# Reading the interface between a minibinder and cytochrome c

The surface this binder covers on its target, a class IC cytochrome c from Pseudomonadota, is a patchwork of loops and stretches of helix. Much of it is nonpolar, built from proline, alanine, valine, leucine, phenylalanine and methionine, with backbone groups and a few polar side chains available for hydrogen bonds.

Target sequence: MIKRSLLLSLLLVAGGLHAQDQAAPDLAKAKQTAETICAGCHGADGNSPAPTFPKLAGQHADYVAKQLRNFKASGDKPAERANPIMGGMVAALDENDMKALGLYFASQTQKPDASKSPELAKLGQNIWRAGIPAKNVPACAGCHGPTGAGVPALFPRIGGQYADYTEAQLKAFRDGGRKNDPALMMQTIALKLTDPEMKAVADYAAGLH

The binder has 79 residues and meets this surface with its first two helices.

Starting binder sequence: MLDFRKYSRDELYEMGLEALRQVAASDASEEEQNRFLIAMHNFLLAVTKYGYDKTPETYKELEKKYKEMMAEFNKILLR

Predicted complex (target, then binder):
């Protein structure tokens, strides 16, 4: 509708203010790193073969780079997203490596997962689109979009991601095992969700594309 | 001021999401970005509650949270 277009036009006017003035990322090196070091868990193209390792294919480049950075400890400072496996994998990566890997995986095509339970998907759809008003849980679509596409840098694509991975991250946010969410937004939401609700939205999100 | 009764719940969520896209692409500091995110969260919650129970009170809260979100947005994008 015209009102939607006007609102979007208003917001778009301010969006083009950034310039990148850095050395070009080495995409050939990133492809080689992805095919050798990353591939065992995430697949060479980022389409992980197992639900415990997230798909990276089609994920936002800046989100991938941020997570790689957040897995890496810095001097006396512990990692912002501590994980013994990924911490080891990123230890030798520098900032240009992380940016180039982000671009590499973002250029890949996701092979999305599917919803595996109609009952879970129905509950998950309601939570995704309408939230849980009685518990002050806003709709997931308000940040991650109706298709789970996310927002570059801040909110990941979770549409098409393995349900087990998404559920594990929601639990990690709730339990304090993952704390690298902007403004503690995901922790605030996850504290209000039950295990069945987490499982339901994770199943629904797996089928979004 | 917008008449929020003319918009679906999904359209109201998209207003917040589009503002977020522009803030995320901006040169905002982490502090500025976090203030916007908190205001946007409160707006999204007001949309959710208005959709659940459409009263003068939930509508007024929706207006208030929209204005607060847009104030943080304007500090970043129109400075």
């Amino acid at each position: 509708m015209i009102k939607r277009s006007l609102l979007l036009s208003l917001l778009l006017v301010a969006g083009g203010l950034h310039a990148q003035d850095q050395a070009a990322p080495d995409l050939a090196k990133a492809k080689q790193t992805a095919e050798t070091i990353c591939a065992g868990c995430h697949g060479a193209d980022g389409n992980s073969p197992a639900p415990t390792f997230p798909k990276l294919a089609g994920q936002h480049a800046d989100y991938v780079a941020k997570q790689l950075r957040n897995f890496k400890a810095s001097g006396d400072k512990p990692a912002e997203r501590a994980n013994p496996i990924m911490g080891g994998m990123v230890a030798a990566l520098d900032e240009n490596d992380m940016k180039a890997l982000g671009l590499y995986f973002a250029s890949q095509t996701q092979k999305p997962d599917a919803s595996k339970s109609p009952e879970l998907a129905k509950l998950g759809q309601n939570i995704w689109r309408a939230g849980i008003p009685a518990k002050n849980v806003p709709a997931c679509a308000g940040c991650h979009g109706p298709t789970g596409a996310g927002v570059p840098a801040l909110f990941p694509r979770i549409g098409g991601q393995y349900a087990d991975y998404t559920e594990a991250q929601l639990k990690a946010f709730r339990d304090g095992g993952r704390k690298n969410d902007p403004a503690l937004m995901m922790q605030t939401i996850a504290l209000k969700l039950t295990d069945p609700e987490m499982k339901a939205v994770a199943d629904y999100a797996a089928g979004l594309h | 001021m917008l008449d929020f009764r003319k918009y679906s719940r999904d359209e109201l969520y998209e207003m917040g999401l589009e503002a977020l896209r522009q803030v995320a692409a901006s040169d905002a500091s982490e502090e500025e970005q976090n203030r916007f995110l908190i205001a946007m969260h409160n707006f999204l919650l007001a949309v959710t509650k208005y959709g659940y129970d459409k009263t003068p009170e939930t509508y007024k809260e929706l207006e208030k949270k929209y204005k607060e979100m847009m104030a943080e947005f304007n500090k970043i994008l129109l400075r």

All structures and binding effects here are predictions, not measurements, and may be mistaken. Each round alters the working design, the best binder so far, and is judged against it. Changes are always in the binder; residues numbered above 79 are always the target's.

## Round 1: K49Q + Y52M

Q: What is your verdict on K49Q + Y52M: a help, a hindrance, or neither for predicted binding?

A: Neither, really. On helix 2, glutamine keeps lysine's hydrogen bond to target N136 and adds one to the P133 backbone, while methionine rests on P133 as tyrosine does. The extra bond brings no evident benefit, and the starting design stays.

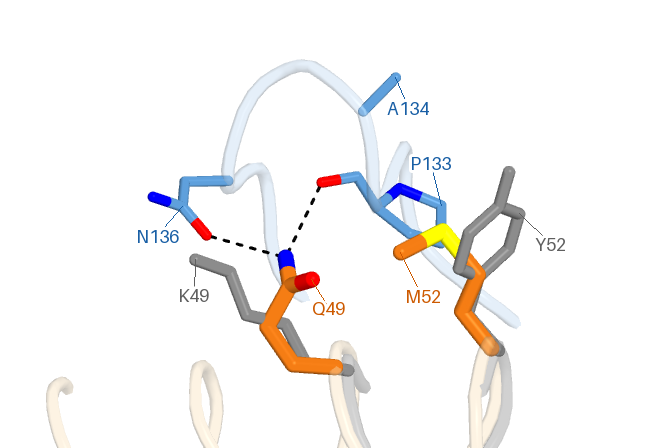
K49Q + Y52M beside target P133, A134 and N136, with old side chains gray, new ones orange and target residues blue. The close-ups each come from a single predicted structure, whose polar contacts are dashed; the text counts only contacts that most of the models share.

## Round 2: F73L

Q: Does F73L reduce predicted binding?

A: No, it holds. Neither side chain at this helix 3 position makes lasting contact with the target, which probably explains the indifference. We keep F73.

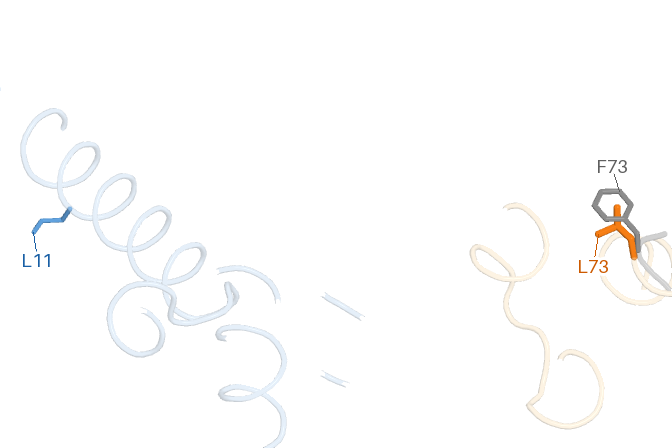
F73L, shown with target L11.

## Round 3: R9P + S26N

Q: Is complex formation predicted to be favoured or disfavoured by R9P + S26N?

A: Neither; it is essentially unaffected. On helix 1, R9 touches target A130 and hydrogen-bonds to the R129 backbone, but also brings two positive charges close. Proline removes both attraction and repulsion, which may cancel. Loop position 26 has no steady contact either way. Neither change is kept.

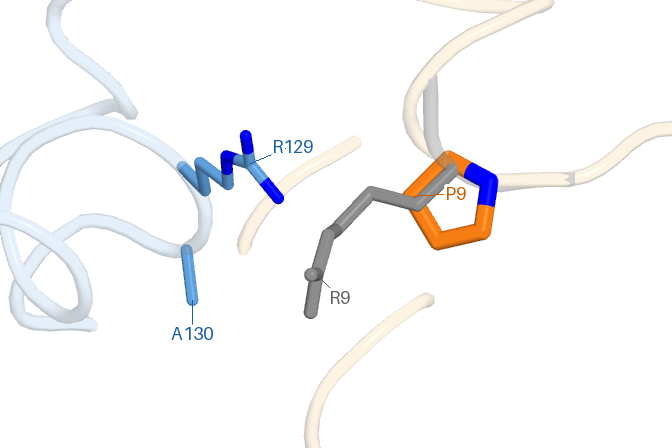
R9P beside target R129 and A130.

## Round 4: Q22I + L45H

Q: Would the Q22I + L45H variant be expected to bind better or worse than the working design?

A: Far worse. The binder can no longer be placed reliably on the target. In the working design, Q22 on helix 1 has no steady partner, whereas L45 on helix 2 lies against target N136 and P138. That makes the more polar histidine the likelier culprit, though the pair cannot prove it.

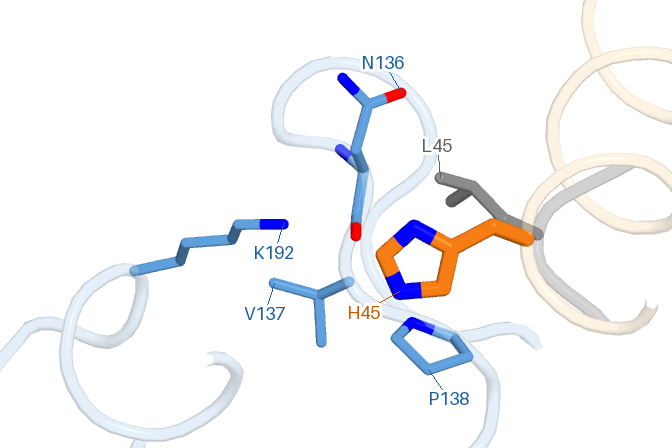
L45H with target N136, V137, P138 and K192.

## Round 5: I38L

Q: True or false: relative to the working design, I38L is predicted to favour binding.

A: False; it comes out about the same. Isoleucine on helix 2 only grazes target A183 and M185. Leucine settles onto A183, but binder L37 shifts from A183 to M185, so packing seems merely redistributed. I38 stays.

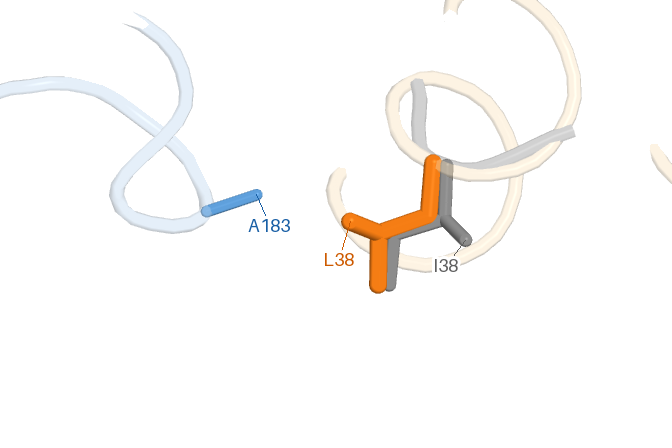
I38L beside target A183.

## Round 6: Y13H

Q: Is Y13H a help, a hindrance, or neither for modelled binding?

A: A help. Tyrosine on helix 1 covers target A139 and G142; the smaller histidine touches only G142. Elsewhere, binder R9 gains packing against R129, and T48 trades its P138 contact for G131 and a hydrogen bond to the A130 backbone. Less bulk may let the helices seat better. Y13H enters the working design.

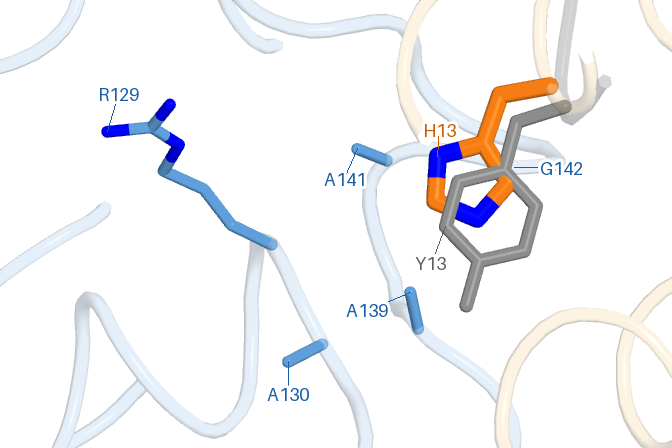
Y13H with target R129, A130, A139 and G142.

## Round 7: I38L + K49Y

Q: Does I38L + K49Y reduce computed binding?

A: No, it holds. Tyrosine preserves the hydrogen bond to target N136 and leans on P133, while position 38 remains marginal. Binder L45 gains packing, but H41 loses I189 and T48 loses a hydrogen bond to the A139 backbone. Gains and losses plausibly balance, and neither change is kept.

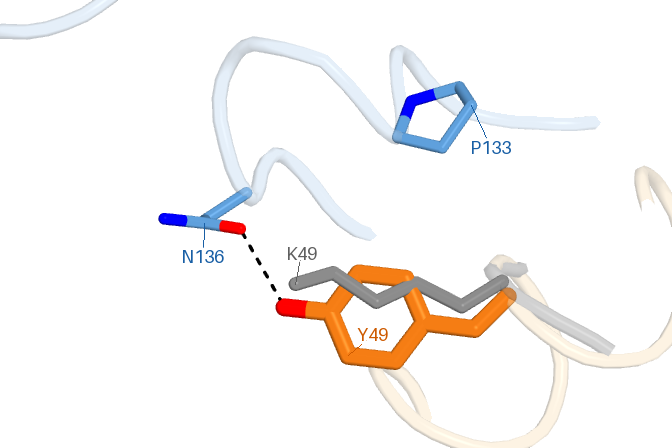
K49Y beside target P133 and N136.

## Round 8: L37I

Q: In the prediction, is complex formation favoured or disfavoured by L37I?

A: Neither. On helix 2, isoleucine retains leucine's contacts with target F155 and A183 and also reaches M185, while binder H41 loses I189. This nonpolar patch appears to accept either isomer. The working design is unchanged.

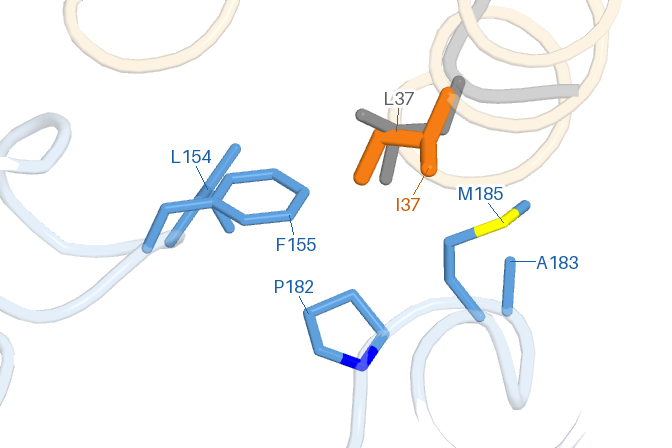
L37I among target F155, A183 and M185.

## Round 9: Q33R

Q: Would you expect the Q33R variant to bind better or worse than the working design?

A: Neither; the prediction is about the same. Both side chains lie against target L154 from helix 2, probably through their carbon stems, and arginine's charge finds no partner. We keep Q33.

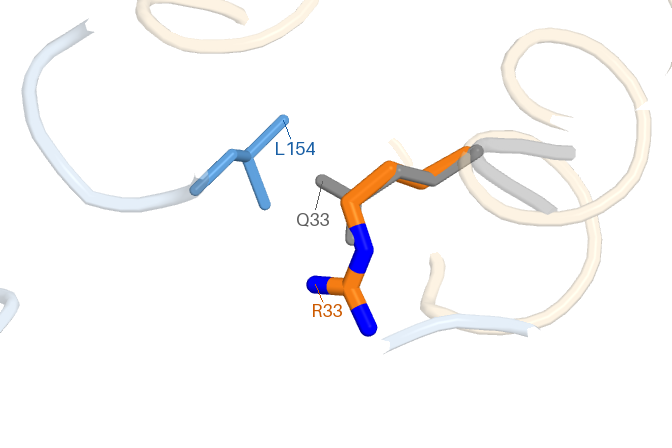
Q33R beside target L154.

## Round 10: L20K

Q: True or false: L20K would improve on the working design's predicted binding.

A: False; it is strongly disfavoured. L20 on helix 1 nestles against target V151 and F155. Lysine keeps both contacts and even hydrogen-bonds to the C143 backbone, but burying a charge among nonpolar groups probably costs more than that bond repays. Binder A24 also loses L154, and T48 its bond to A130.

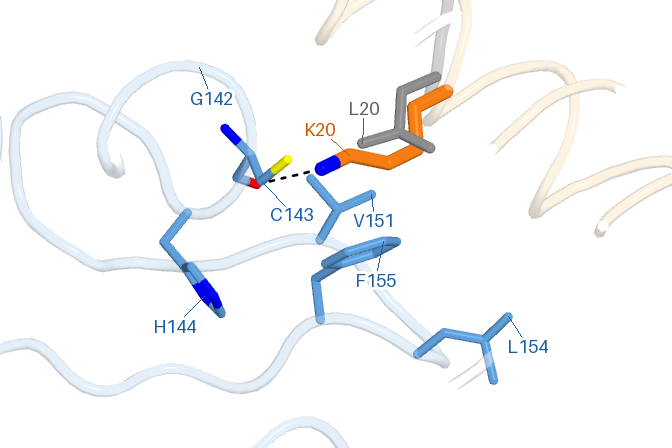
L20K among target C143, V151 and F155.

## Round 11: L45R

Q: Your verdict on L45R: a help, a hindrance, or neither for predicted binding?

A: A severe hindrance. Leucine sits against target N136; with arginine, no dependable bound arrangement emerges. This time position 45 alone is responsible. A long, positive side chain may fit poorly near P138 and K192, though there are no new contacts to confirm that.

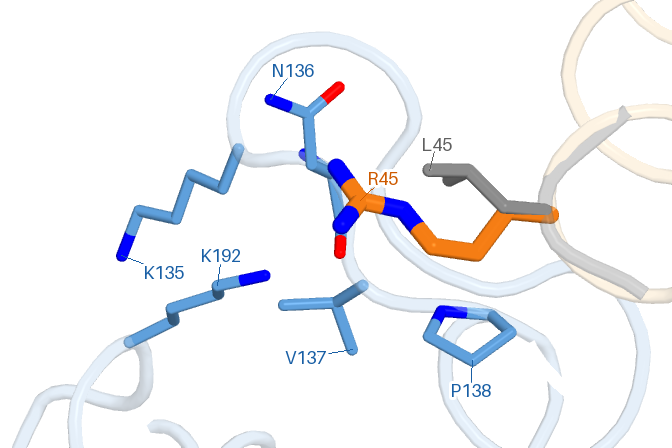
L45R laid onto the earlier design's pose, with target N136, P138 and K192.

## Round 12: L20P + R21E + L45E

Q: Does L20P + R21E + L45E reduce predicted binding?

A: Yes, greatly. Proline keeps target F155 but loses V151, and may distort helix 1. E21 adds P152 to arginine's V151 contact, and E45 touches N136 and P138 while forming a salt bridge with K192. We cannot divide the blame, but the new salt bridge does not rescue the combination.

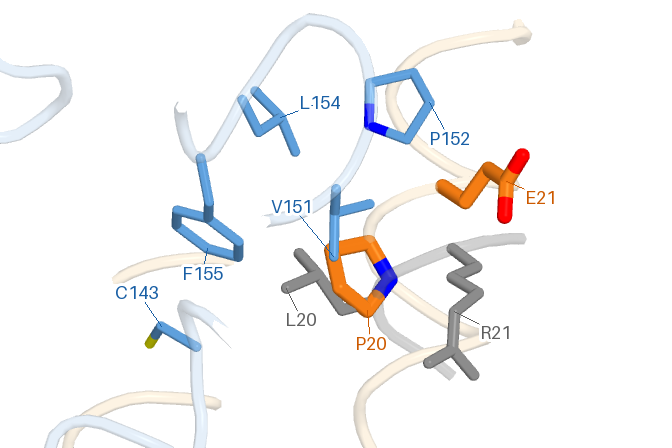
L20P + R21E beside target V151, P152 and F155.

## Round 13: R9M + L20H

Q: Is modelled complex formation favoured or disfavoured by R9M + L20H?

A: Disfavoured. Methionine keeps target A130 but gives up R129, and histidine still meets V151 and F155. Since round 3 tolerates losing R9's contacts, suspicion falls on the polar ring in leucine's greasy site. Both changes are dropped.

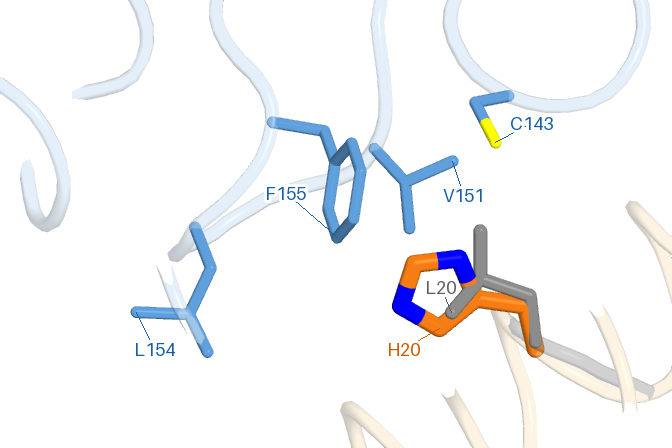
L20H among target C143, V151, L154 and F155.

## Round 14: A24F + N34F

Q: Is the A24F + N34F variant predicted to bind better or worse than the working design?

A: Far worse. F24 on helix 1 touches target L154, as alanine does, and F34 on helix 2 adds P182 to asparagine's A183 contact. Yet binder Q33 loses L154 and H41 loses I189. One or both rings may be too bulky, propping the surfaces apart.

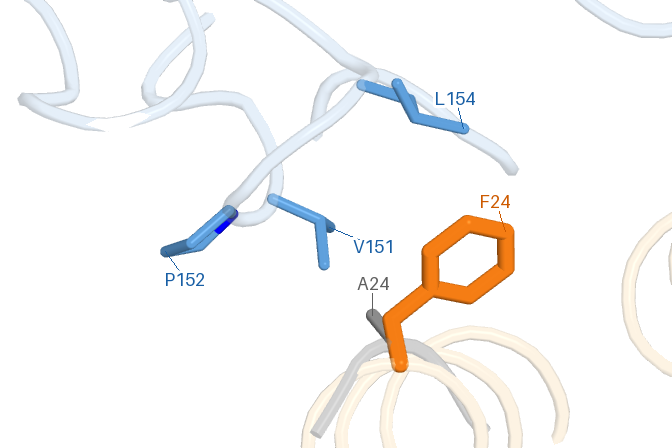
A24F beside target V151, P152 and L154.

## Round 15: L17F + L45D + Y52R

Q: True or false: against the working design, L17F + L45D + Y52R would favour computed binding.

A: False; it fares much worse. The original residues touch target G142 and C143 (L17, on helix 1), N136 (L45) and P133 (Y52), but the variant's placement is too uncertain to assign contacts. A charge at position 45 fits the earlier losses, although the other changes may contribute.

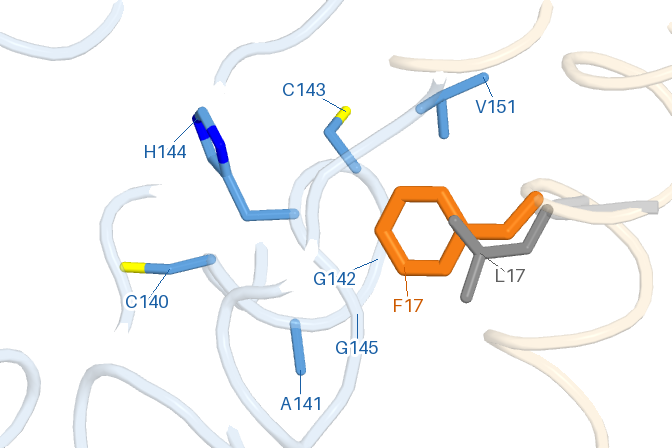
L17F laid onto the earlier design's pose, with target G142, C143 and V151.

## Round 16: L45V + T48A

Q: How would you judge L45V + T48A: a help, a hindrance, or neither for predicted binding?

A: A help. Valine stays nonpolar and touches target P138 as well as N136. Alanine surrenders threonine's hydrogen bonds to the A130 and A139 backbones and only brushes the surface, while binder K49 gains P133. Smaller side chains may let helix 2 fit this loop better, but neither earns separate credit. Both join the working design.

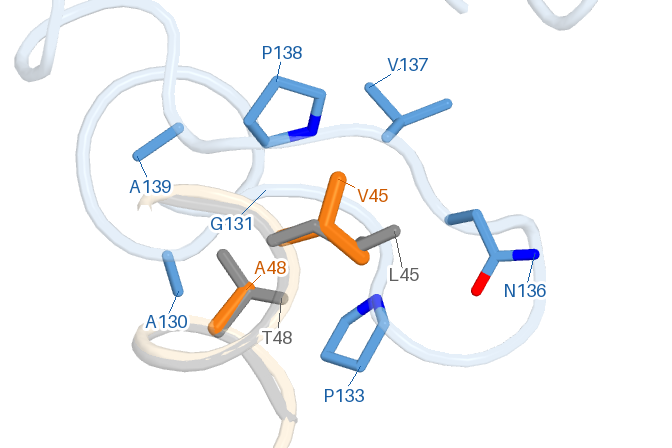
L45V + T48A with target A130, P133, N136, P138 and A139.

## Round 17: L20I + H41S

Q: Does L20I + H41S reduce modelled binding?

A: Yes, sharply. Isoleucine retains target V151 and F155. On helix 2, however, H41 spans P138, M185 and I189, whereas serine scarcely reaches M185. That lost packing is the likelier cause, though isoleucine's different branching could matter too. Neither is kept.

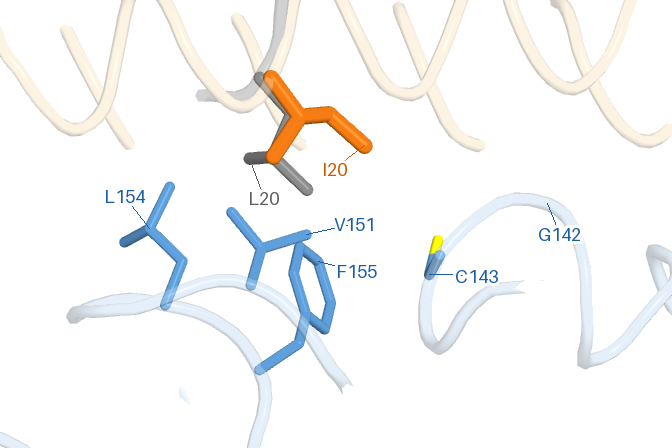
L20I among target C143, V151 and F155.

## Round 18: H13L + L37I + M40Q

Q: Is predicted complex formation favoured or disfavoured by H13L + L37I + M40Q?

A: Favoured. Position 13 moves its contact from target G142 to A139. On helix 2, glutamine replaces a methionine that hardly meets the target, and hydrogen-bonds to the G142 backbone. I37 adds A183 and M185 to its F155 contact. L37I alone is neutral in round 8, so the gain may come from its companions or the altered setting. All three are carried forward.

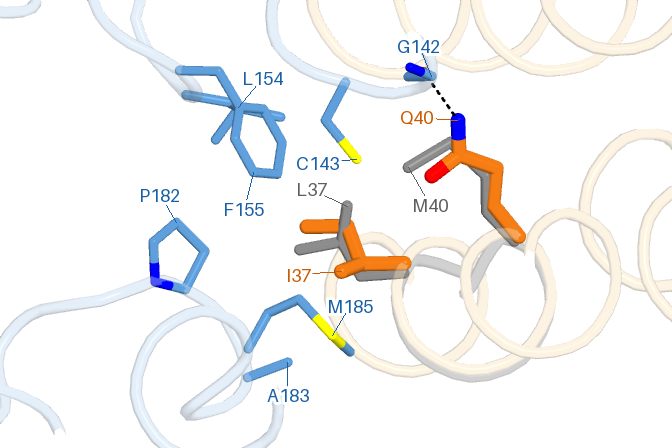
L37I + M40Q with target G142, F155, A183 and M185.

## What this target wants

The best design overall is that of round 18, carrying Y13L + L37I + M40Q + L45V + T48A. It is predicted to bind far better than the start, with a confidently modelled interface.

Final binder sequence: MLDFRKYSRDELLEMGLEALRQVAASDASEEEQNRFIIAQHNFLVAVAKYGYDKTPETYKELEKKYKEMMAEFNKILLR

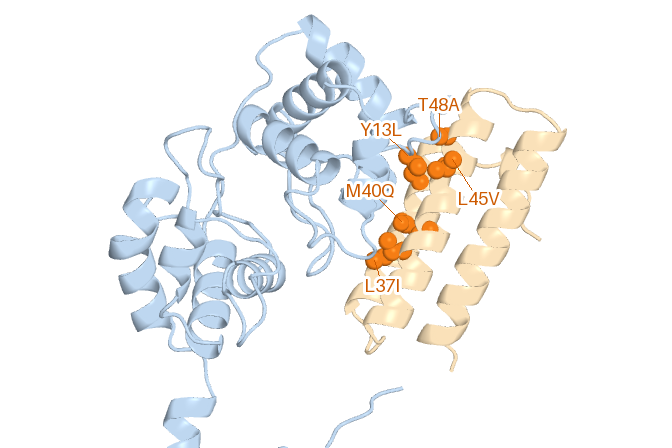
The whole final complex, with the target pale blue, the binder pale orange and side chains that differ from the start as orange spheres.

The predictions favour a nonpolar core of moderate bulk: binder L17 and L44 against target G142, L20 against V151 and F155, and isoleucine or leucine at 37 beside F155. They also favour keeping H41 across P138, M185 and I189. Position 13 does better with histidine than tyrosine, and position 45 suits a nonpolar residue. V45 with A48, and L13 with I37 and the backbone-bonding Q40, are supported as groups.

Binder positions 9, 33, 38, 49 and 52 appear tolerant of some substitution. The predictions argue against charged or polar residues at 20 and 45, and against combinations that put proline at 20, shrink H41, or place large rings at 24 and 34. On this surface, an added hydrogen bond or salt bridge seems unable to make up for a poor nonpolar fit.